Tuning a minibinder against a FadR family regulator

The target, a FadR family transcriptional regulator from Brucella intermedia: METEAARLAALRITRKGLAHLEKMLAQRGSRDELDRETFVARDFAFHEAIVAASGNNALIEVYAFFSASIRESIEATLNGELPEPSDKAHRQIVEAIASGDPDKAGATVRRFMAPLIEELERLLAS

The starting binder, 81 residues long: MSEFEELLEELKEILEEFKELAKNKKGNKKKLKIAFLLFEKKFGDKVVEYLAKEKYSQEEFEEIMELFKELFDEFKEVMKK

In silico complex, binder last:
């Protein structure tokens, strides 16, 4: 889902939109410094900001089916079993969008998601 | 078949696969949550790939979103036990 949003965001990013992404990135904070609910909500807000930067209202509506509370509930059950993308990995997405290159933005998000998908597939099969 | 009709067929297949898996994993909330994340991603990737082309009609969008809602409703139902 977010791969296509990041591609469109790279094509459509404005100075204001980029400043908002940088703000949401900074507001994510550290998992060690925040309770789980707060961290998940801020991480979710960062990813929502990428979707908003795509300028595609349909993608925004698709992403709205997620809720921070559903995500937090699932992550609480799977705590410690799923890889958590690093702060550097999140920054790389913003940098790729800022470059204006949709292929780079898409590839960066795909690489960001791959370890999570692989682990989920392994956990389901076990 | 049109691109849209192919998409709907794929989405319905993904939804039925999730329903069948959810029956097989009934009572296993951890596996159900893992399956939901994988199926939601698979479903959502197809949906967004189509919608990102920005060539869909409002009717097409509404049909897609009905199926997407169905996936979430199914997850909620199986989590009720």
């Amino acid at each position: 889902m977010e791969t296509e949003a990041a591609r469109l965001a790279a094509l459509r990013i404005t100075r204001k939109g980029l400043a908002h992404l940088e703000k949401m990135l900074a507001q994510r904070g550290s998992r060690d410094e925040l309770d789980r609910e707060t961290f998940v909500a801020r991480d979710f807000a960062f990813h929502e900001a990428i979707v908003a930067a795509s300028g595609n209202n349909a993608l925004i509506e698709v992403y709205a089916f997620f809720s921070a509370s559903i995500r937090e509930s699932i992550e609480a059950t799977l705590n410690g079993e799923l890889p958590e993308p690093s702060d550097k990995a999140h920054r790389q997405i913003v940098e790729a969008i800022a470059s204006g290159d949709p292929d780079k933005a898409g590839a960066t998000v795909r690489r960001f998601m791959a370890p999570l998908i692989e682990e989920l597939e392994r956990l389901l099969a076990s | 078949m049109s691109e849209f009709e192919e998409l709907l067929e794929e989405l319905k297949e993904i939804l039925e696969e999730f329903k069948e898996l959810a029956k097989n994993k009934k009572g296993n909330k951890k596996k159900l949550k893992i399956a939901f994340l994988l199926f939601e991603k698979k479903f959502g990737d197809k949906v967004v790939e189509y919608l990102a082309k920005e060539k869909y009609s409002q009717e097409e969008f509404e049909e897609i979103m009905e199926l997407f809602k169905e996936l979430f409703d199914e997850f909620k139902e199986v989590m009720k036990k």

The site is mostly helical. The binder's second helix runs from the target's Leu120, Leu123 and Leu124 toward its Met1 and Glu4. The following loop sits by the target's Arg12, Asn56 and Ala58, and the third helix covers the target's Val62 and Phe65.

Every structure and outcome here is a computational prediction, and none comes from an assay. Each design swaps binder residues in the running best, initially the starting sequence.

1. Q: Only predicted gains make the cut. Do threonine in place of Ile34, tyrosine in place of Phe39 and phenylalanine in place of Glu54 qualify? A: No, predicted binding falls sharply. Thr34 meets the same target leucines with a smaller, more polar side chain, and Tyr39 only grazes the target's Leu124. Phe54 forfeits a salt bridge to the target's Arg12 and a hydrogen bond to its Asn56. The blame cannot be divided.

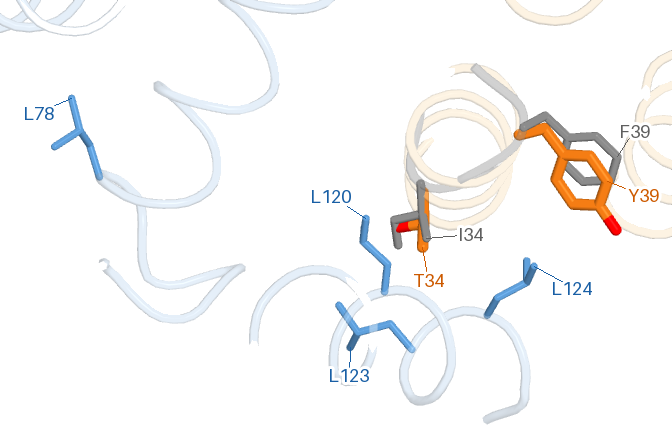
Thr34 and Tyr39 appear near the target's Leu120, Leu123 and Leu124, with old side chains gray, new ones orange and target residues blue. Only one of the repeated predictions is pictured each time, with dashes for its possible hydrogen bonds; the text goes by what most predictions agree on, which may be fewer bonds.

2. Q: Do asparagine in place of Lys41, arginine in place of Glu49 and proline in place of Ala52 enhance predicted affinity? A: No, it is greatly diminished. Asn41 still touches the target's Ile117, while Arg49 finds no steady partner. Pro52 may distort the second helix, since neighboring Leu51 and Glu54 lose polar links to the target.

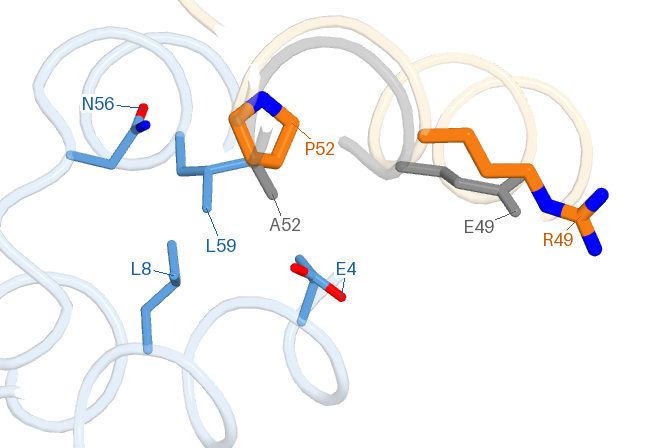
Pro52 and Arg49 are shown with the target's Glu4, Leu8, Asn56 and Leu59.

3. Q: Would proline in place of Tyr56 make predicted binding worse or better? A: Much worse. The loop loses its contact with the target's Ala58, and Glu54 lets go of the target's Arg12 and Asn56. Proline's restricted backbone probably reshapes the loop.

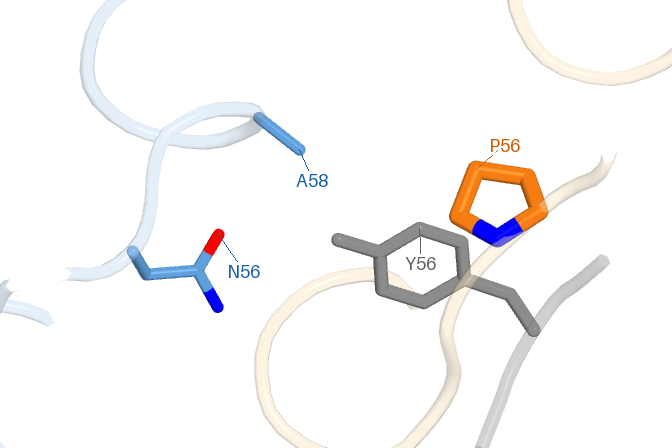
Pro56 is shown with the target's Asn56 and Ala58.

4. Q: Do tyrosine in place of Leu38, phenylalanine in place of Glu40 and leucine in place of Glu54 qualify as an improvement? A: No, computed binding drops steeply. Both rings keep their predecessors' contacts, and Phe40 adds the target's Ser69. But Leu54 cannot form glutamate's polar bonds, and Leu51 loses its backbone hydrogen bond to the target's Asn56.

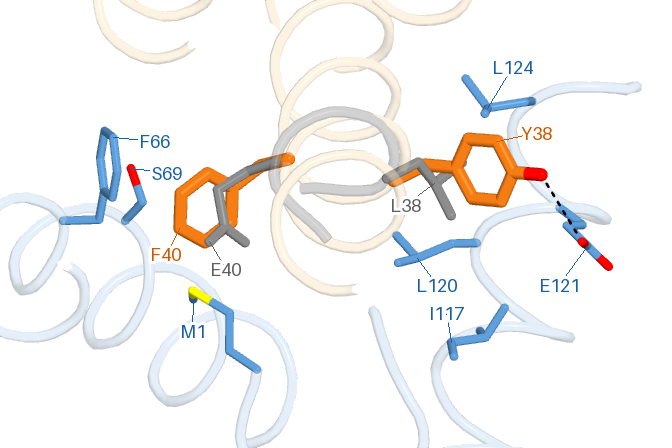
Tyr38 and Phe40 are shown with the target's Phe66, Ser69, Leu120 and Leu124.

5. Q: Does leucine in place of Glu54, alone, enhance predicted affinity? A: No, it is diminished. The salt bridge to the target's Arg12 and hydrogen bond to its Asn56 give way to a glancing touch. This polar patch seems to suit a carboxylate better than a hydrocarbon.

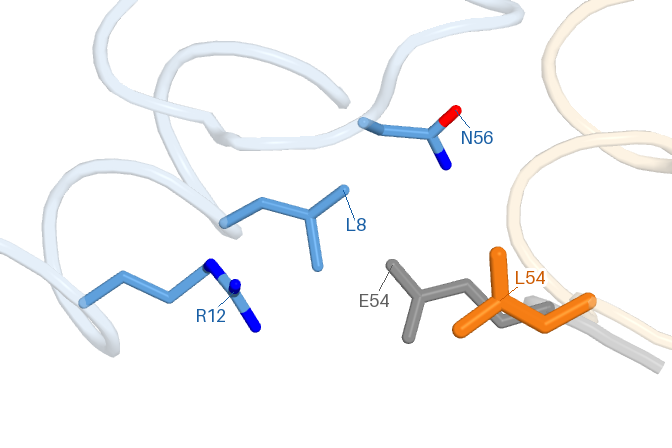
Leu54 is shown with the target's Leu8, Arg12 and Asn56.

6. Q: Would glutamate in place of Lys41 weaken or strengthen modelled binding? A: Neither. Glu41 still rests against the target's Ile117 and adds a hydrogen bond to the backbone of its Met1. With the charge reversed to no effect, the positive charge looks dispensable.

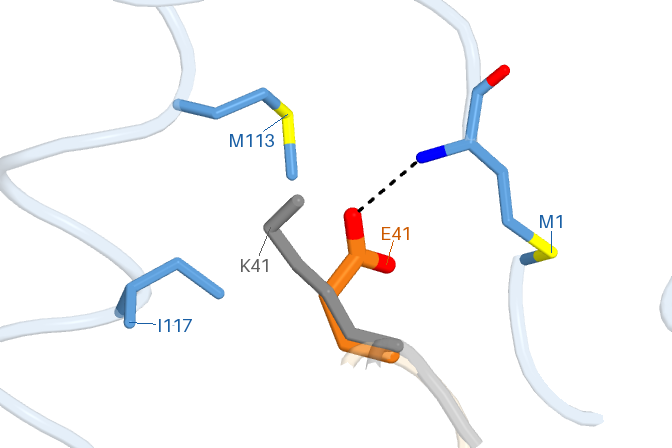
Glu41 is shown with the target's Met1, Met113 and Ile117.

7. Q: Do alanine in place of Val48, phenylalanine in place of Glu54 and valine in place of Tyr56 make the cut? A: No, predicted binding is flat. Ala48 keeps the target's Met1 and Glu4 but not its Leu59, and both swapped loop residues lose their partners. Given design 5, something here may be offsetting a cost in the loop.

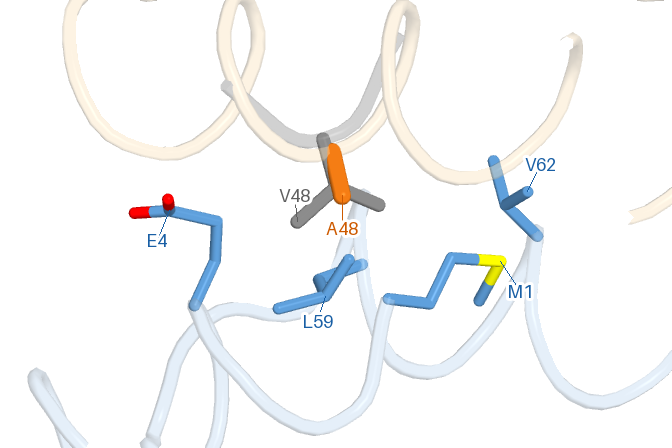
Ala48 is shown with the target's Met1, Glu4, Leu59 and Val62.

8. Q: Does tryptophan in place of Tyr56 raise computed affinity over the running best? A: No, it lowers it. Either ring lies against the target's Ala58, so the contacts leave the loss unexplained.

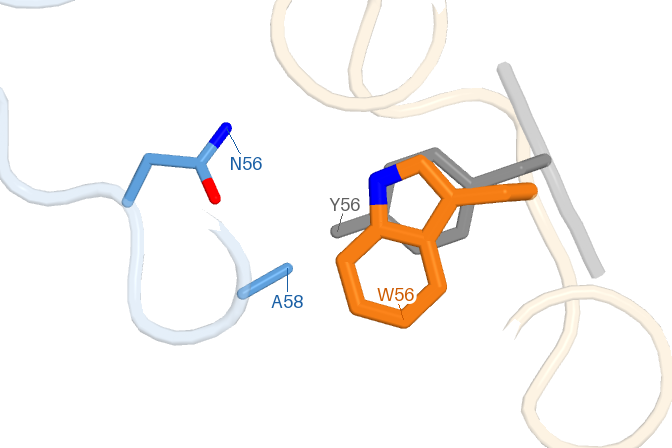
Trp56 is shown with the target's Asn56 and Ala58.

9. Q: Would arginine in place of Lys30, glutamine in place of Lys69 and serine in place of Lys80 hurt or help predicted binding? A: Neither. Arg30 keeps the positive charge and the salt bridge to the target's Glu81. Gln69 settles closer to the target's Phe65, and position 80 remains without a steady partner.

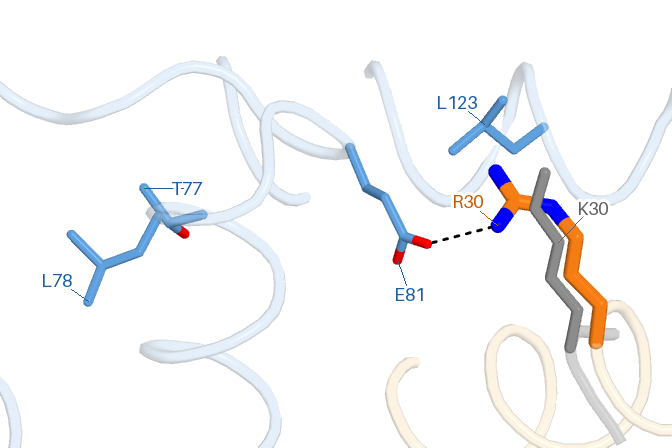
Arg30 is shown with the target's Thr77, Leu78, Glu81 and Leu123.

10. Q: Do threonine in place of Lys31, tryptophan in place of Asp45 and tyrosine in place of Val48 count as a gain? A: No, modelled binding stays level. Thr31 loses lysine's hydrogen bonds to the backbone at the target's C-terminal end, and Trp45 loses one to the target's Met1. Tyr48 reaches the target's Val62 and hydrogen-bonds to the backbone of its Leu59, so gains and losses may cancel.

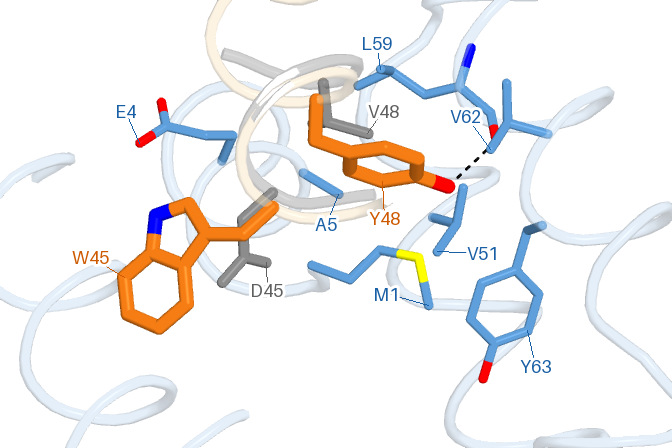
Tyr48 and Trp45 are shown with the target's Met1, Glu4, Leu59 and Val62.

11. Q: Does isoleucine in place of Leu51 enhance predicted affinity? A: No, it is diminished. Ile51 keeps the links to the target's Asn56 and Ala58 and even adds its Leu59. The contacts do not explain the drop, though branching beside the backbone may suit this helix less well.

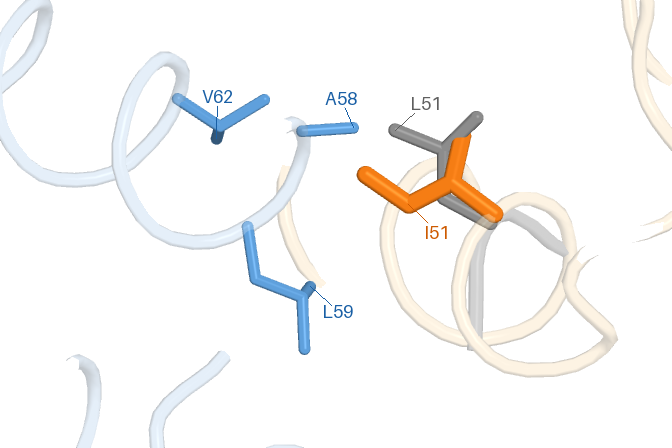
Ile51 is shown with the target's Ala58, Leu59 and Val62.

12. Q: Would valine in place of Glu40, methionine in place of Leu51 and arginine in place of Lys69 make computed binding worse or better? A: Far worse. All three keep their old contacts, and elsewhere only Ala52 slips off the target's Glu4. That does little to account for so large a fall.

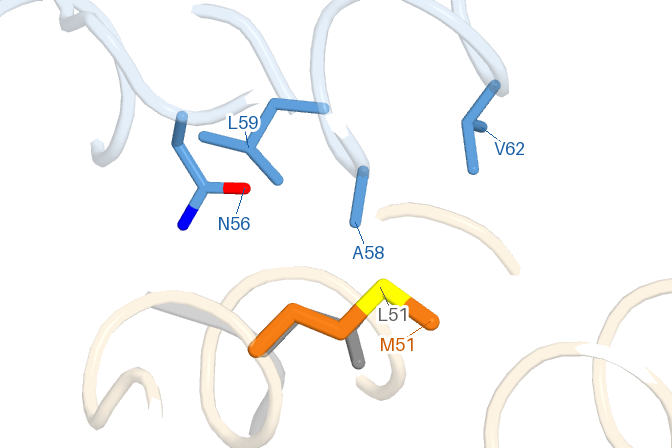
Met51 is shown with the target's Asn56, Ala58, Leu59 and Val62.

13. Q: Do tryptophan in place of Phe36, asparagine in place of Leu38 and methionine in place of Phe72 earn a place? A: No, predicted binding is flat. Trp36 hydrogen-bonds to the target's Ser69 and Asn38 to the backbone of its Leu120, while Met72 stays on its Phe65. Lys31 and Ile34 lose some hold on the target's leucines, perhaps offsetting the new bonds.

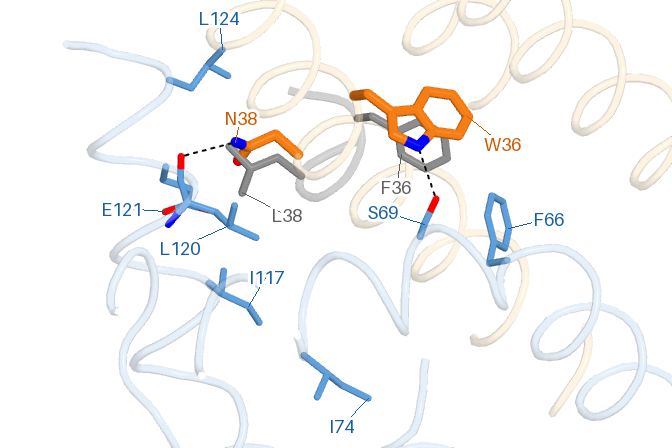
Asn38 and Trp36 are shown with the target's Phe66, Ser69, Leu120 and Leu124.

14. Q: Does alanine in place of Val48, alone, enhance predicted affinity? A: Yes, and this becomes the running best. Ala48 gives up the target's Leu59 but keeps its Met1 and Glu4, while Leu37 gains the target's Phe66 and Glu49 settles against its Glu4. A small, helix-friendly residue may seat the helix better, which could also have cushioned design 7. Design 10 shows that a large one can still fit.

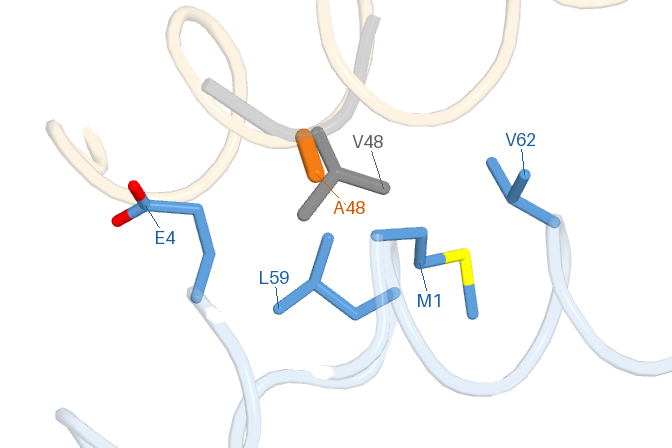
Ala48 is shown with the target's Met1, Glu4, Leu59 and Val62.

15. Q: Would leucine in place of Lys41, methionine in place of Glu54 and valine in place of Tyr56 weaken or strengthen modelled binding? A: They weaken it. Leu41 leaves the target's Met113 and Ile117 for its Ile70, and neither swapped loop residue holds a steady contact. Lys30 and Lys33 also lose contacts, so the cause may be spread out.

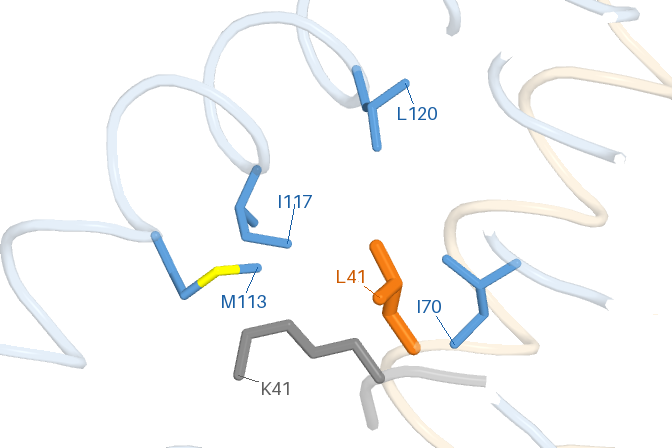
Leu41 is shown with the target's Ile70, Met113, Ile117 and Leu120.

16. Q: Does isoleucine in place of Lys41 qualify as an improvement? A: No, computed binding is about level. Ile41 keeps the target's Ile117 but not its Met113. Lysine's carbon chain may already supply what this hydrophobic spot needs.

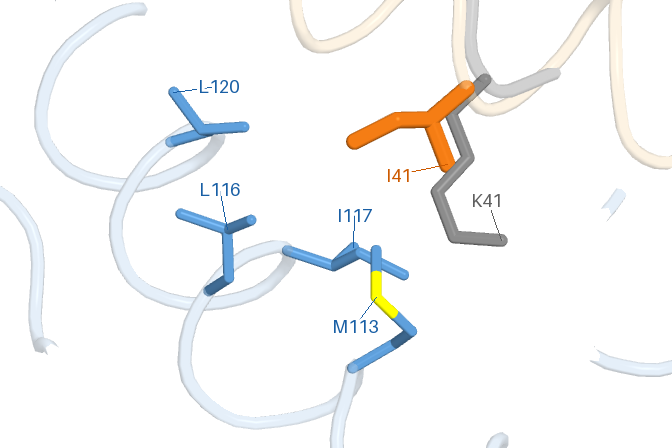
Ile41 is shown with the target's Met113, Leu116, Ile117 and Leu120.

17. Q: Do methionine in place of Lys31, phenylalanine in place of Leu51 and leucine in place of Phe61 enhance predicted affinity? A: No, it is diminished. Lacking an amino group, Met31 loses the hydrogen bonds to the backbone of the target's Leu124 and Ser126. Phe51 trades the target's Leu59 for its Val62, and the smaller Leu61 no longer reaches its Glu61. Any of these could contribute.

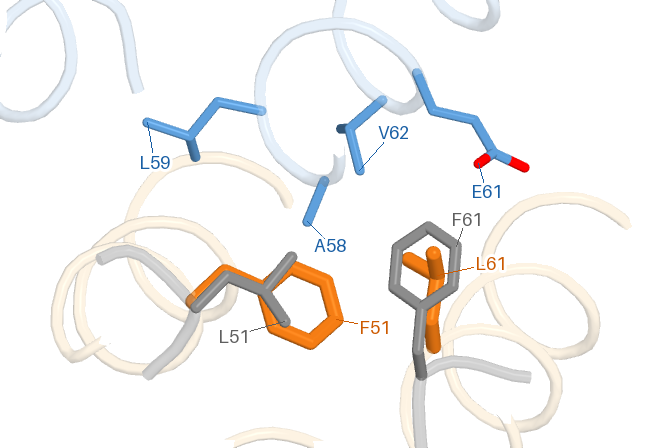
Phe51 and Leu61 are shown with the target's Ala58, Leu59, Glu61 and Val62.

18. Q: Would tyrosine in place of Phe36, leucine in place of Phe68 and glycine in place of Lys69 make predicted binding worse or better? A: Better, and all three join the running best. Leu68 keeps the target's Phe65 and exchanges its Val62 for its Phe66, which Tyr36 vacates. Gly69 only brushes the target, while Leu37 and Glu40 pick up the target's Ser69. Leucine may fit the aromatic pair better, but no swap is tested alone.

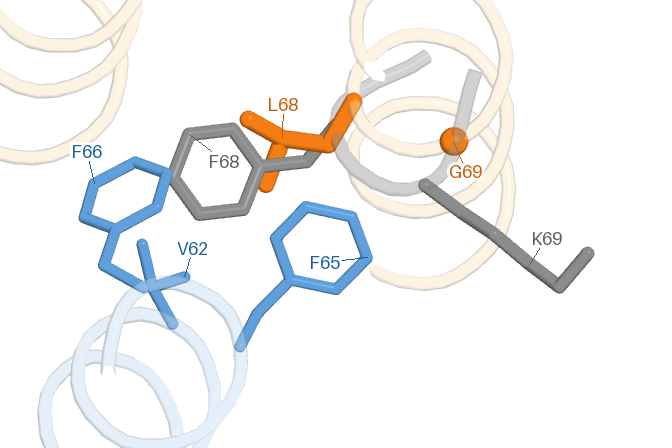
Leu68 and Gly69 are shown with the target's Val62, Phe65 and Phe66.

19. Q: Do glycine in place of Leu51, tyrosine in place of Ala52 and methionine in place of Glu54 make the cut? A: No, predicted binding goes down. Tyr52 reaches the target's Arg7, Leu8 and Leu11. But Gly51 has no side chain to cover the target's Ala58 and Leu59, and Met54 loses glutamate's polar bonds, which together may outweigh the new packing.

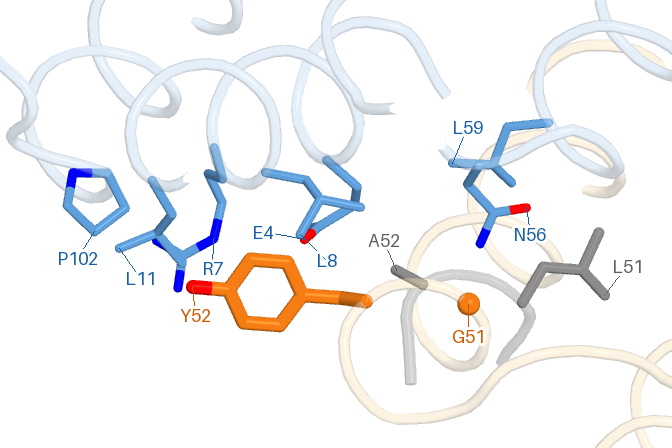
Tyr52 and Gly51 are shown with the target's Arg7, Leu8, Leu11 and Leu59.

Design 18 is the overall best, carrying Tyr36, Ala48, Leu68 and Gly69. Its interface is modelled with confidence, and it is predicted to bind far better than the start.

The final sequence: MSEFEELLEELKEILEEFKELAKNKKGNKKKLKIAYLLFEKKFGDKVAEYLAKEKYSQEEFEEIMELLGELFDEFKEVMKK

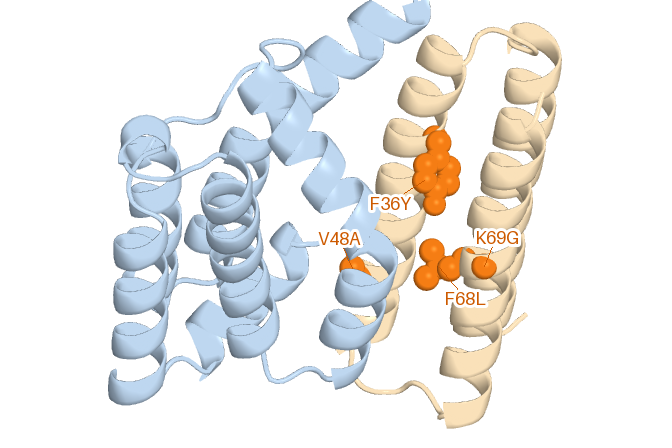
The final complex shows the target in pale blue, the binder in pale orange and side chains that differ from the start as orange spheres.

So what does this target want? The predictions favor hydrophobic side chains over its two greasy patches: binder Ile34, Leu37 and Leu38 on the target's leucine cluster around Leu120 and Leu124, and binder Met65, Leu68 and Phe72 around its Phe65 and Phe66. Most of that support comes from the modelled contacts, without single-swap tests.

The clearest preferences lie around the binder's loop: alanine over valine at 48, leucine at 51 and tyrosine at 56 against the target's Ala58, and glutamate at 54 facing its Arg12 and Asn56. Binder position 41 accepts lysine, glutamate or isoleucine against the target's Ile117.

The predictions argue against proline or tryptophan at binder position 56, isoleucine at 51, hydrophobic replacements for Glu54 and, less certainly, proline at 52. Nor do they reward extra contacts as such, since the only single swap predicted to help makes a side chain smaller.